# Mutating a minibinder against a Leptospira hemerythrin-like protein

The target is a hemerythrin-like domain-containing protein from Leptospira adleri. Its binding site is mostly helical, with a hydrophobic patch flanked by polar and charged side chains.

Target sequence: MKNSSLNFAASRLRKSPERNVGLDSNISLKQGRNKDLDIGFYKNQHAEILNRLSEIENRLDFEISDNIEILSHELAGLSARLILHINMEENLVFPRVRDLIPSRGLSFHDEYVKKATNLKIAFKEYSSRWSLPSAILEREAEFRKETRWLIVSLRKLVKKEETEIYSVLEKGTKPV

Starting binder, 64 residues: MIEKVFKKELEKYLKQLSPEDAKELKEKFEKLLEKEKKNPSSFKEFEDLMEKAANKAFEKAKKQ

Predicted starting complex, target first:
């Protein structure tokens, strides 16, 4: 099972290097790890994104034309936060997780990173399609359908990421 | 570093803004960098500034 393999990989990584990490070169690693790899920071980004997804989802139950200005503003804010989050993961999280897992876990990790990148691309296409209020108002049913699909996809990705990717970092991370 | 990622993402929005708005937001970003050097934080103010920049770019594009 993939869950068993990932947990096994994370457990072996954390156990193997523990004794050697506790020595003399603490200064640079400590500061860099606390600042760039604070998993709490990335979980807080997730919480913010999920809250905004729920707010947008709730608006889909009402007349879009009555709420179009607020909805468009919320979509723009979501875009900024989501793209920032994924770009931060690509630059700071995914490479570090890859360095911590054993060879047998690399295929799962790389497949996850590909899924995250594909969702970023799909989200950019979604944002381009619906960036203007007039585009939304002209094709409301299509907009509702695509937005609900996006929300489900993002919730699934966040859940999988926290359970299977962020868990690799939990050992070395402290609240900021 | 996280600050470098924030700067790179902010610059994407600054390119879409008037020189006046871009200058204002860049100055706020530099002030946040100085504040962060003295007292490391949760980076919430950087994220909020990023969203503000994105919203200004959206509002400008909407007027077209």
């Amino acid at each position: 099972m993939k869950n068993s393999s990932l947990n096994f990989a994370a457990s072996r990584l954390r156990k193997s290097p523990e004794r050697n990490v506790g020595l003399d070169s603490n200064i640079s690693l400590k500061q860099g790890r606390n600042k760039d790899l604070d998993i709490g920071f990335y979980k807080n980004q997730h919480a913010e994104i999920l809250n905004r997804l729920s707010e947008i989802e709730n608006r889909l139950d009402f007349e879009i034309s009555d709420n179009i200005e607020i909805l468009s503003h919320e979509l723009a804010g979501l875009s900024a936060r989501l793209i920032l989050h994924i770009n931060m993961e690509e630059n700071l999280v995914f490479p570090r997780v890859r360095d911590l897992i054993p060879s047998r876990g690399l295929s799962f990790h790389d497949e996850y990173v590909k899924k995250a990148t594909n969702l970023k691309i799909a989200f950019k296409e979604y944002s381009s399609r619906w960036s203007l209020p007039s585009a939304i108002l002209e094709r409301e049913a299509e907009f509702r359908k695509e937005t609900r699909w996006l929300i489900v996809s993002l919730r699934k990705l966040v859940k999988k990421e926290e359970t299977e990717i962020y868990s690799v970092l939990e050992k070395g991370t402290k609240p900021v | 570093m996280i600050e470098k990622v924030f700067k790179k993402e902010l610059e994407k929005y600054l390119k879409q803004l008037s020189p006046e708005d871009a200058k204002e937001l860049k100055e706020k970003f530099e002030k946040l960098l100085e504040k962060e050097k003295k007292n490391p934080s949760s980076f919430k103010e950087f994220e909020d500034l990023m969203e503000k920049a994105a919203n200004k770019a959206f509002e400008k594009a909407k007027k077209q």

The binder's first helix lies against target Leu84, Asn87 and Met88, while its third runs from target Phe41 past Arg81 to His73 and Glu69. All structures and binding changes here come from computation, not laboratory measurement. Mutated residues always belong to the binder, and the partners named for them belong to the target.

Design 1. Asn55, on the third helix, hydrogen-bonds to and rests against target His73. Mutating Asn55 to His is predicted to be strongly favorable for binding. The histidine keeps those contacts, adds hydrogen bonds to the backbone of His73 and Gly77, and packs against Ala76 and Gly77. Its ring probably fills space left by those small residues. This becomes the best design so far.

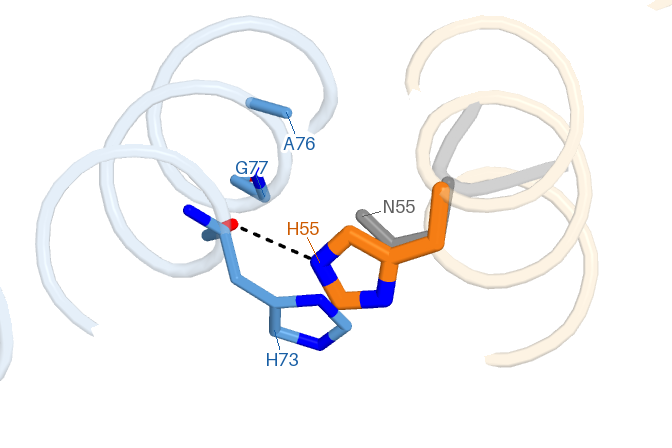
Asn55 to His, with the old side chain gray, the new one orange, and target His73, Ala76 and Gly77 blue. Dashes in these pictures mark polar contacts in a single prediction; a bond that most other predictions lack is treated as absent in the text.

Design 2. The mutations are Ile2 to Phe, Lys12 to Thr and Phe43 to Tyr. Ile2 contacts target Asp36, Phe41, Met88 and Leu92; Lys12 grazes Asn87; Phe43, in a loop, lies against Lys35 and Phe41. Incorporating all three is expected to leave affinity about the same, and they are not kept. Tyr43 adds Met88 packing and a hydrogen bond to Asp36, but Phe2 makes only glancing contact and Thr12 nothing steady, so gains and losses may cancel.

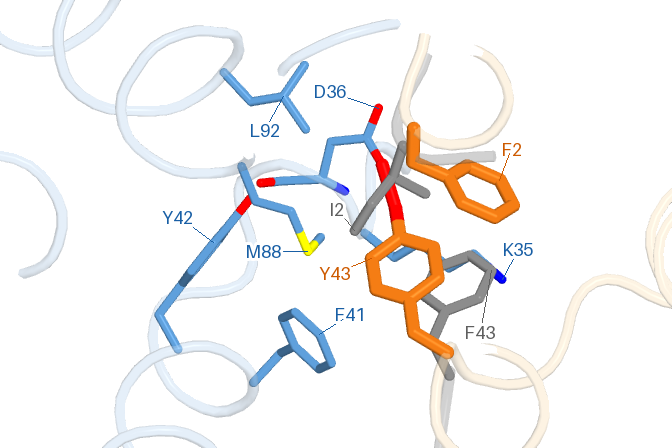
Ile2 to Phe and Phe43 to Tyr, near target Lys35, Asp36, Phe41, Met88 and Leu92.

Design 3. Phe43, against target Lys35 and Phe41, goes to Asp. This variant is dropped, as it is predicted to bind much worse. Asp43 still touches both and forms a salt bridge with Lys35, which apparently cannot replace an aromatic ring beside Phe41.

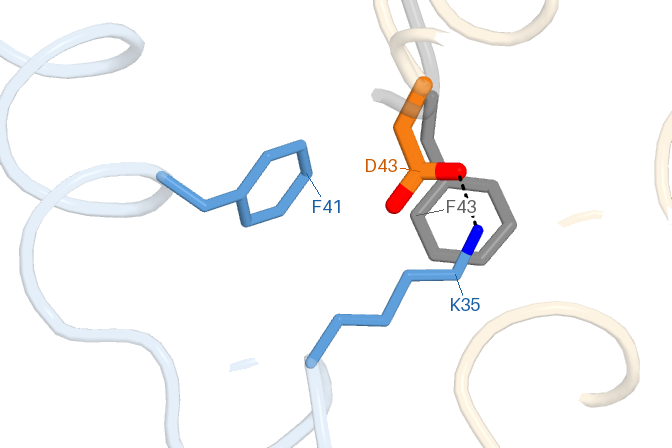
Phe43 to Asp, beside target Lys35 and Phe41.

Design 4. Glu3 to Lys and Pro40 to Asn, at positions without steady target contact, accompany Glu47 to Ala. Glu47 packs against target Phe41 and hydrogen-bonds to Gln45. If these are introduced, predicted binding weakens sharply. No reliable complex emerges; losing Glu47's contacts is a plausible but unisolated cause.

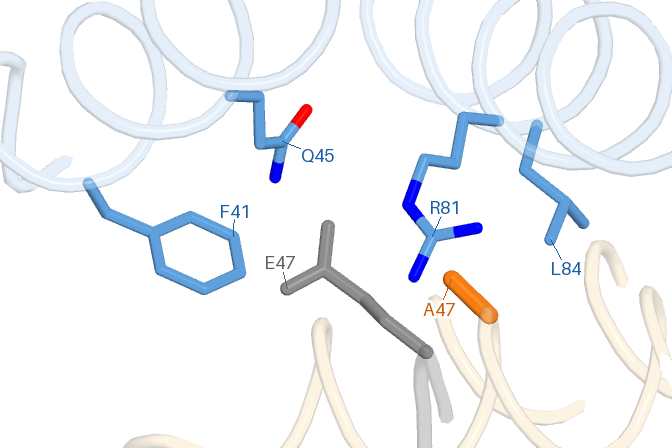
Glu47 to Ala, among target Phe41, Gln45, Arg81 and Leu84.

Design 5. This design combines Glu36 to Leu, Glu51 to Arg and Phe58 to Ile. Glu36 forms a salt bridge with target Lys35, Glu51 does so with Arg52 and Arg81, and Phe58 covers Ser72, Ala76 and Pro133. If you make these mutations, predicted binding goes down steeply. The binder's placement becomes uncertain. An arginine facing the target's arginines should be repelled, though the other mutations may contribute.

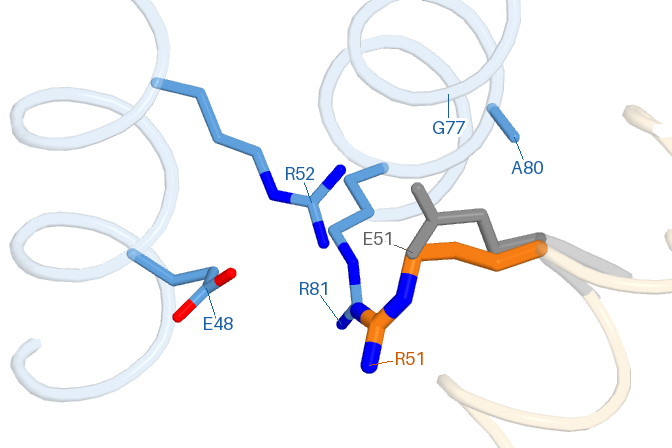
Glu51 to Arg, overlaid on the earlier design's pose, near target Arg52 and Arg81.

Design 6. Glu47, touching target Phe41 and Gln45, is shortened to Asp. As long as this mutation is included, the binder is expected to underperform the best design so far. Asp47 holds Gln45 but loses Phe41, and binder His55 loses some contacts too. Glutamate's extra reach seems to matter.

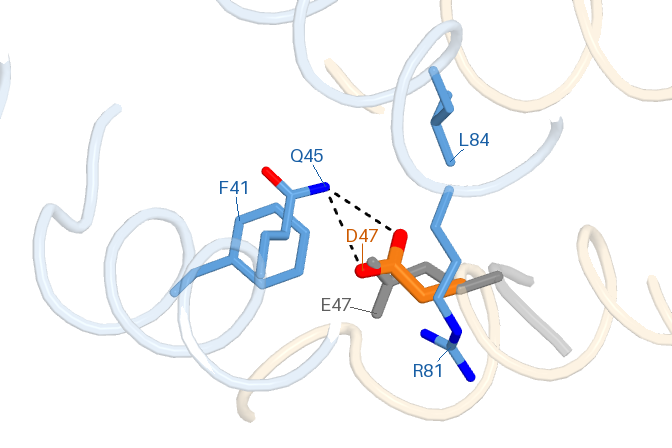
Glu47 to Asp, near target Phe41 and Gln45.

Design 7. Glu47 to Gln is paired with His55 to Asp, altering the partners of target Phe41 and Gln45 and of His73, Ala76 and Gly77. The pair is predicted to be highly unfavorable for binding. There is no dependable binding geometry to inspect, but losing the ring introduced in design 1 is a likely factor.

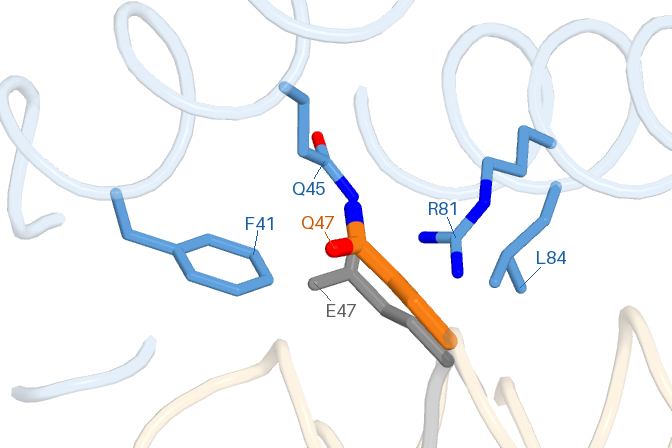
Glu47 to Gln, overlaid on the earlier design's pose, near target Phe41 and Gln45.

Design 8. The mutations are Glu9 to Asn and Phe58 to Tyr. Glu9 touches target Leu84 and hydrogen-bonds to Asn87, while Phe58 covers Ser72, Ala76 and Pro133. Incorporating both is predicted to boost affinity. Asn9 keeps the Leu84 contact and the hydrogen bond, and Tyr58 extends its packing to His73. Broader aromatic coverage may help, but neither mutation is tested alone. Both join His55 in the best design so far.

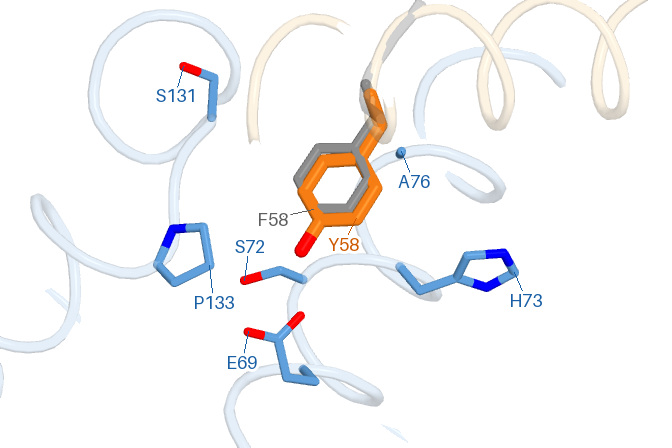
Phe58 to Tyr, beside target Ser72, His73, Ala76 and Pro133.

Design 9. Met1 to Asp, at a terminus without steady contact, joins Glu47 to Gln, beside target Phe41 and Gln45, and His55 to Asn, over His73, Ala76 and Gly77. This variant is set aside, with weaker predicted binding. The binder shifts, and although Gln47 keeps both partners, Asn55 merely rests against His73. Undoing design 1 probably contributes.

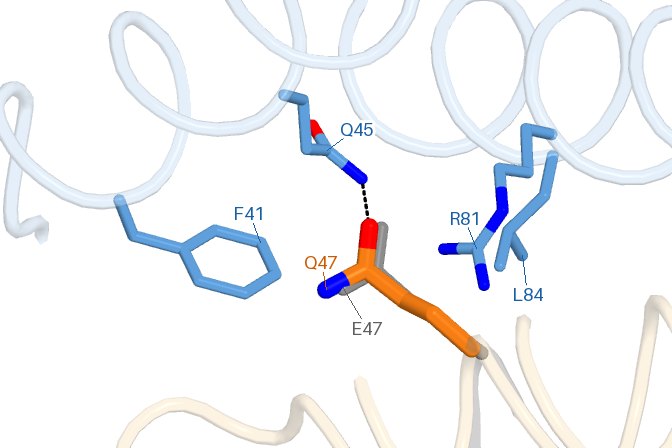
Glu47 to Gln, beside target Phe41 and Gln45.

Design 10. Glu47 to Val, Glu51 to Asp and Glu59 to Ala replace residues that respectively touch target Phe41 and Gln45, bridge Arg52 and Arg81, and brush His73. If they are introduced, binding is expected to weaken. Val47 trades its partners for Arg81 and Leu84, and Ala59 makes no steady contact. Asp51 keeps its salt bridges, but both it and binder His55 lose Gly77, suggesting that charge alone is not enough.

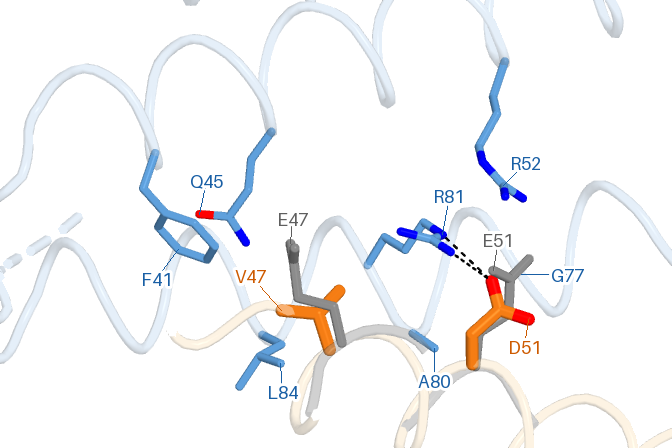
Glu51 to Asp and Glu47 to Val, near target Phe41, Gln45, Arg52, Arg81 and Leu84.

Design 11. Here Ser41 goes to Gln, Glu51 to Leu and Ala54 to Met. Ser41 has no steady partner, Glu51 pairs with target Arg52 and Arg81, and Ala54 skims Ala76 and Ala80. If you make these mutations, computed binding falls a long way. The binder moves, with Leu51 and Met54 both packing against Ala80 and Leu84. That hydrophobic contact seems not to repay the lost salt bridges and displacement.

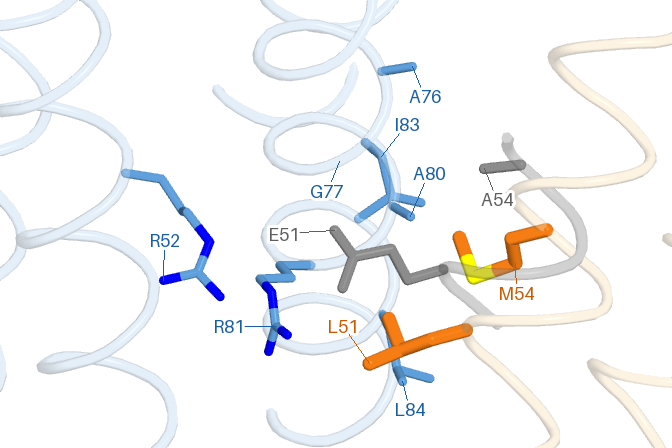
Glu51 to Leu and Ala54 to Met, near target Arg52, Ala80, Arg81, Ile83 and Leu84.

Design 12. Glu51 to Leu, at the partner of target Arg52 and Arg81, now comes with Glu3 to Asp and Ser42 to Val, where there is no steady contact. With these included, the binder is predicted to fall far behind the best design so far. No trustworthy arrangement is found, so the lost charge pairing is only a suspect.

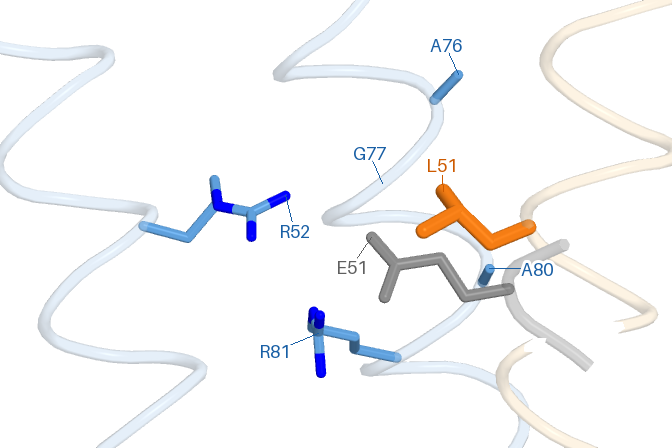
Glu51 to Leu, near target Arg52 and Arg81.

Design 13. The mutations are Val5 to Glu, Phe6 to Glu and Glu47 to Ser. Val5 contacts target Asn87, Met88 and Asn91; Phe6 contacts Leu84 and Met88; Glu47 contacts Phe41 and Gln45. The combination is predicted to be very unfavorable for binding. It yields no credible docked structure, plausibly because charges are costly to bury against a hydrophobic patch.

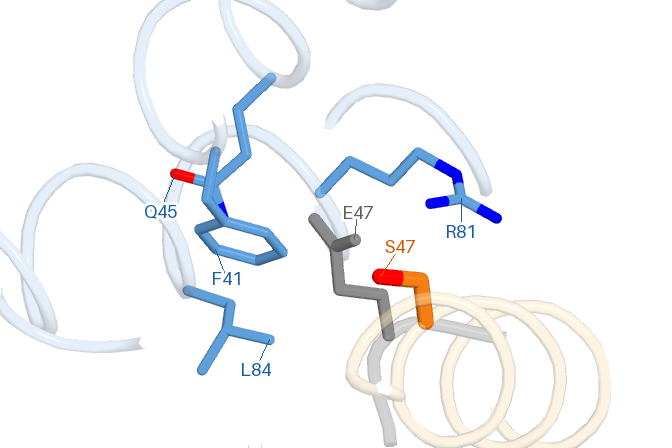
Glu47 to Ser, overlaid on the earlier design's pose, near target Phe41 and Gln45.

Design 14. Glu47 to Met and Glu51 to Leu replace the partners of target Phe41, Gln45, Arg52 and Arg81, while Tyr58 to Trp enlarges the ring over Ser72, His73, Ala76 and Pro133. Incorporating them is expected to reduce affinity greatly. The binder shifts, Met47 touches Leu84 instead, and Trp58 hydrogen-bonds to Ser72. Salt bridges from binder positions 48 and 51 vanish, which probably outweighs the new contacts.

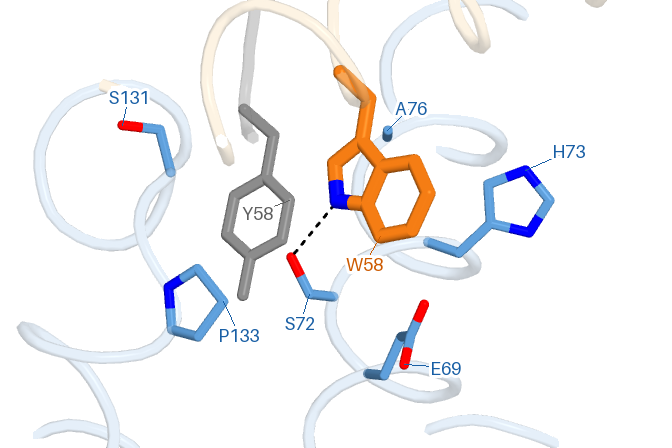
Tyr58 to Trp, near target Glu69, Ser72, His73, Ala76 and Pro133.

Design 15. Ser41 to Trp and Ser42 to Trp change loop residues with no steady target contact. This variant is predicted to bind worse and is dropped. Neither tryptophan settles against the target, and the contacts do not explain the decline.

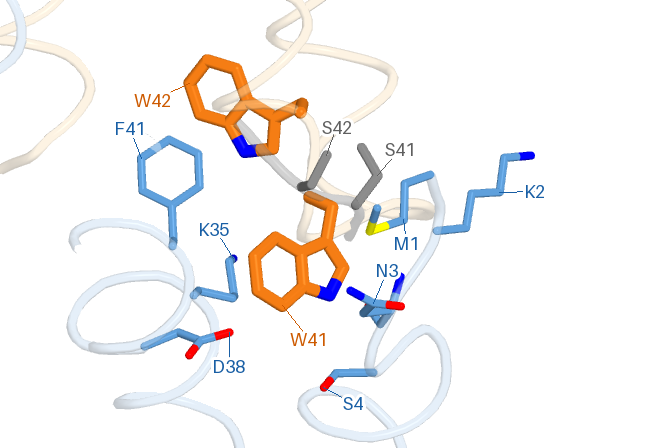
Ser41 to Trp and Ser42 to Trp, with target Lys35, Asp38 and Phe41.

Design 16. Glu51, bridging target Arg52 and Arg81, goes to Leu alone. If this is introduced, predicted binding weakens. Leu51 packs against Ala80 and Arg81 but cannot pair with their neighborhood's positive charges, supporting a role for the salt bridges. The larger losses in designs 11, 12 and 14 probably involve the accompanying mutations too.

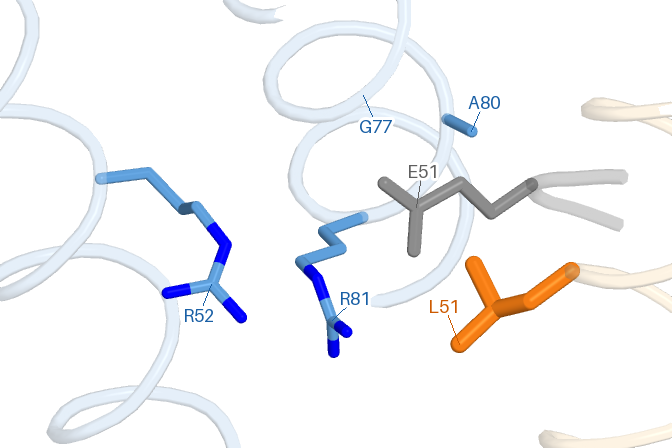
Glu51 to Leu, among target Arg52, Gly77, Ala80 and Arg81.

Design 17. The mutations are Phe6 to Ile, Lys12 to Glu and Met50 to Val. Phe6 lies against target Leu84 and Met88, Lys12 grazes Ile83, and Met50 touches Leu84. If you make all three, predicted binding goes up. Ile6 keeps both partners, Val50 only brushes the target, and Glu12 has no steady contact. Binder Ile2 regains Phe41 and its backbone hydrogen bond to Asp36. Smaller side chains may seat the first helix better, though no single mutation can be credited. All three enter the best design so far.

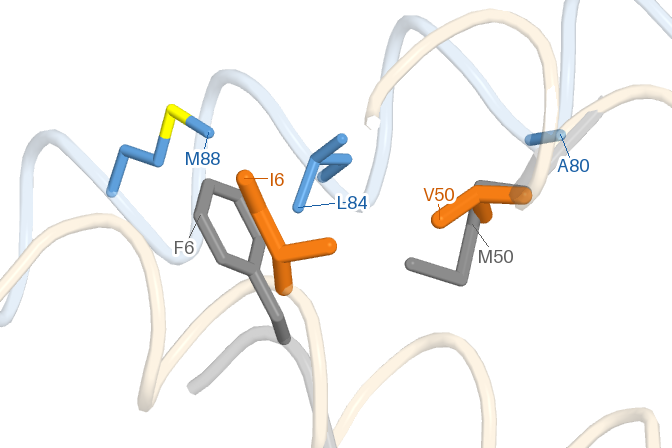
Phe6 to Ile and Met50 to Val, near target Ala80, Leu84 and Met88.

Design 18. Val5, against target Asn87, Met88 and Asn91, goes to Pro. As long as this is included, the binder is expected to trail the best design so far. Pro5 retains only Met88, the binder shifts, and its Ile2 loses target Asp36. Proline lacks a backbone NH and probably distorts the first helix.

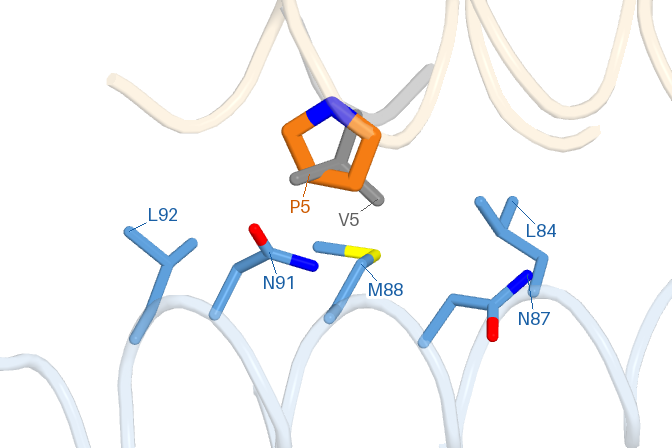
Val5 to Pro, near target Asn87, Met88 and Asn91.

Design 19. Glu51 to Gln neutralizes the partner of target Arg52 and Arg81, and His55 to Asp replaces the ring over His73, Ala76 and Gly77. The pair is predicted to be strongly unfavorable for binding. Gln51 makes hydrogen bonds in place of salt bridges, while Asp55 keeps only His73 and loses the backbone bonds. Both changes probably contribute.

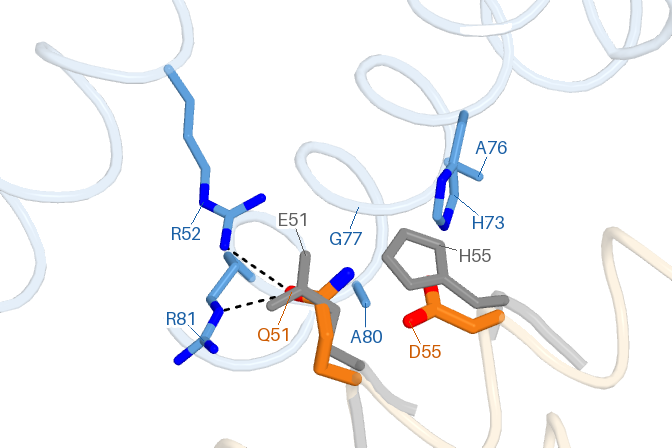
Glu51 to Gln and His55 to Asp, near target Arg52, His73, Ala76, Gly77 and Arg81.

The best overall is design 17, carrying Phe6 to Ile, Glu9 to Asn, Lys12 to Glu, Met50 to Val, Asn55 to His and Phe58 to Tyr. It is predicted to bind far better than the starting binder, with a confidently modeled interface.

Final sequence: MIEKVIKKNLEEYLKQLSPEDAKELKEKFEKLLEKEKKNPSSFKEFEDLVEKAAHKAYEKAKKQ

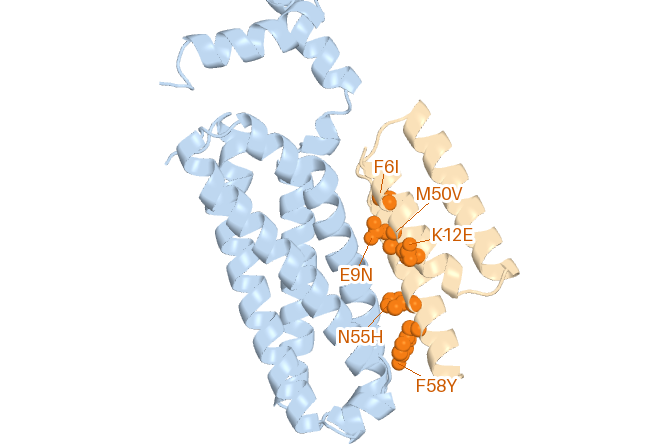
The final complex, with the target pale blue, the binder pale orange, and side chains that differ from the start as orange spheres.

For this target, the predictions most clearly favor histidine at binder position 55, against target His73, Ala76 and Gly77. They favor glutamate at 51 for target Arg52 and Arg81, and at 47, long enough to span Phe41 and Gln45. Aromatic rings suit 43, beside target Phe41, and 58, over Ser72 and Ala76. On the first helix, branched hydrophobic residues at 2, 5 and 6 suit the patch around target Met88, and asparagine at 9 suits Asn87, although support here comes mostly from combined mutations.

The predictions argue against removing the negative charge at 51, shortening 47, placing acids at 5, 6, 43 or 55, putting proline at 5, and adding tryptophans at 41 and 42.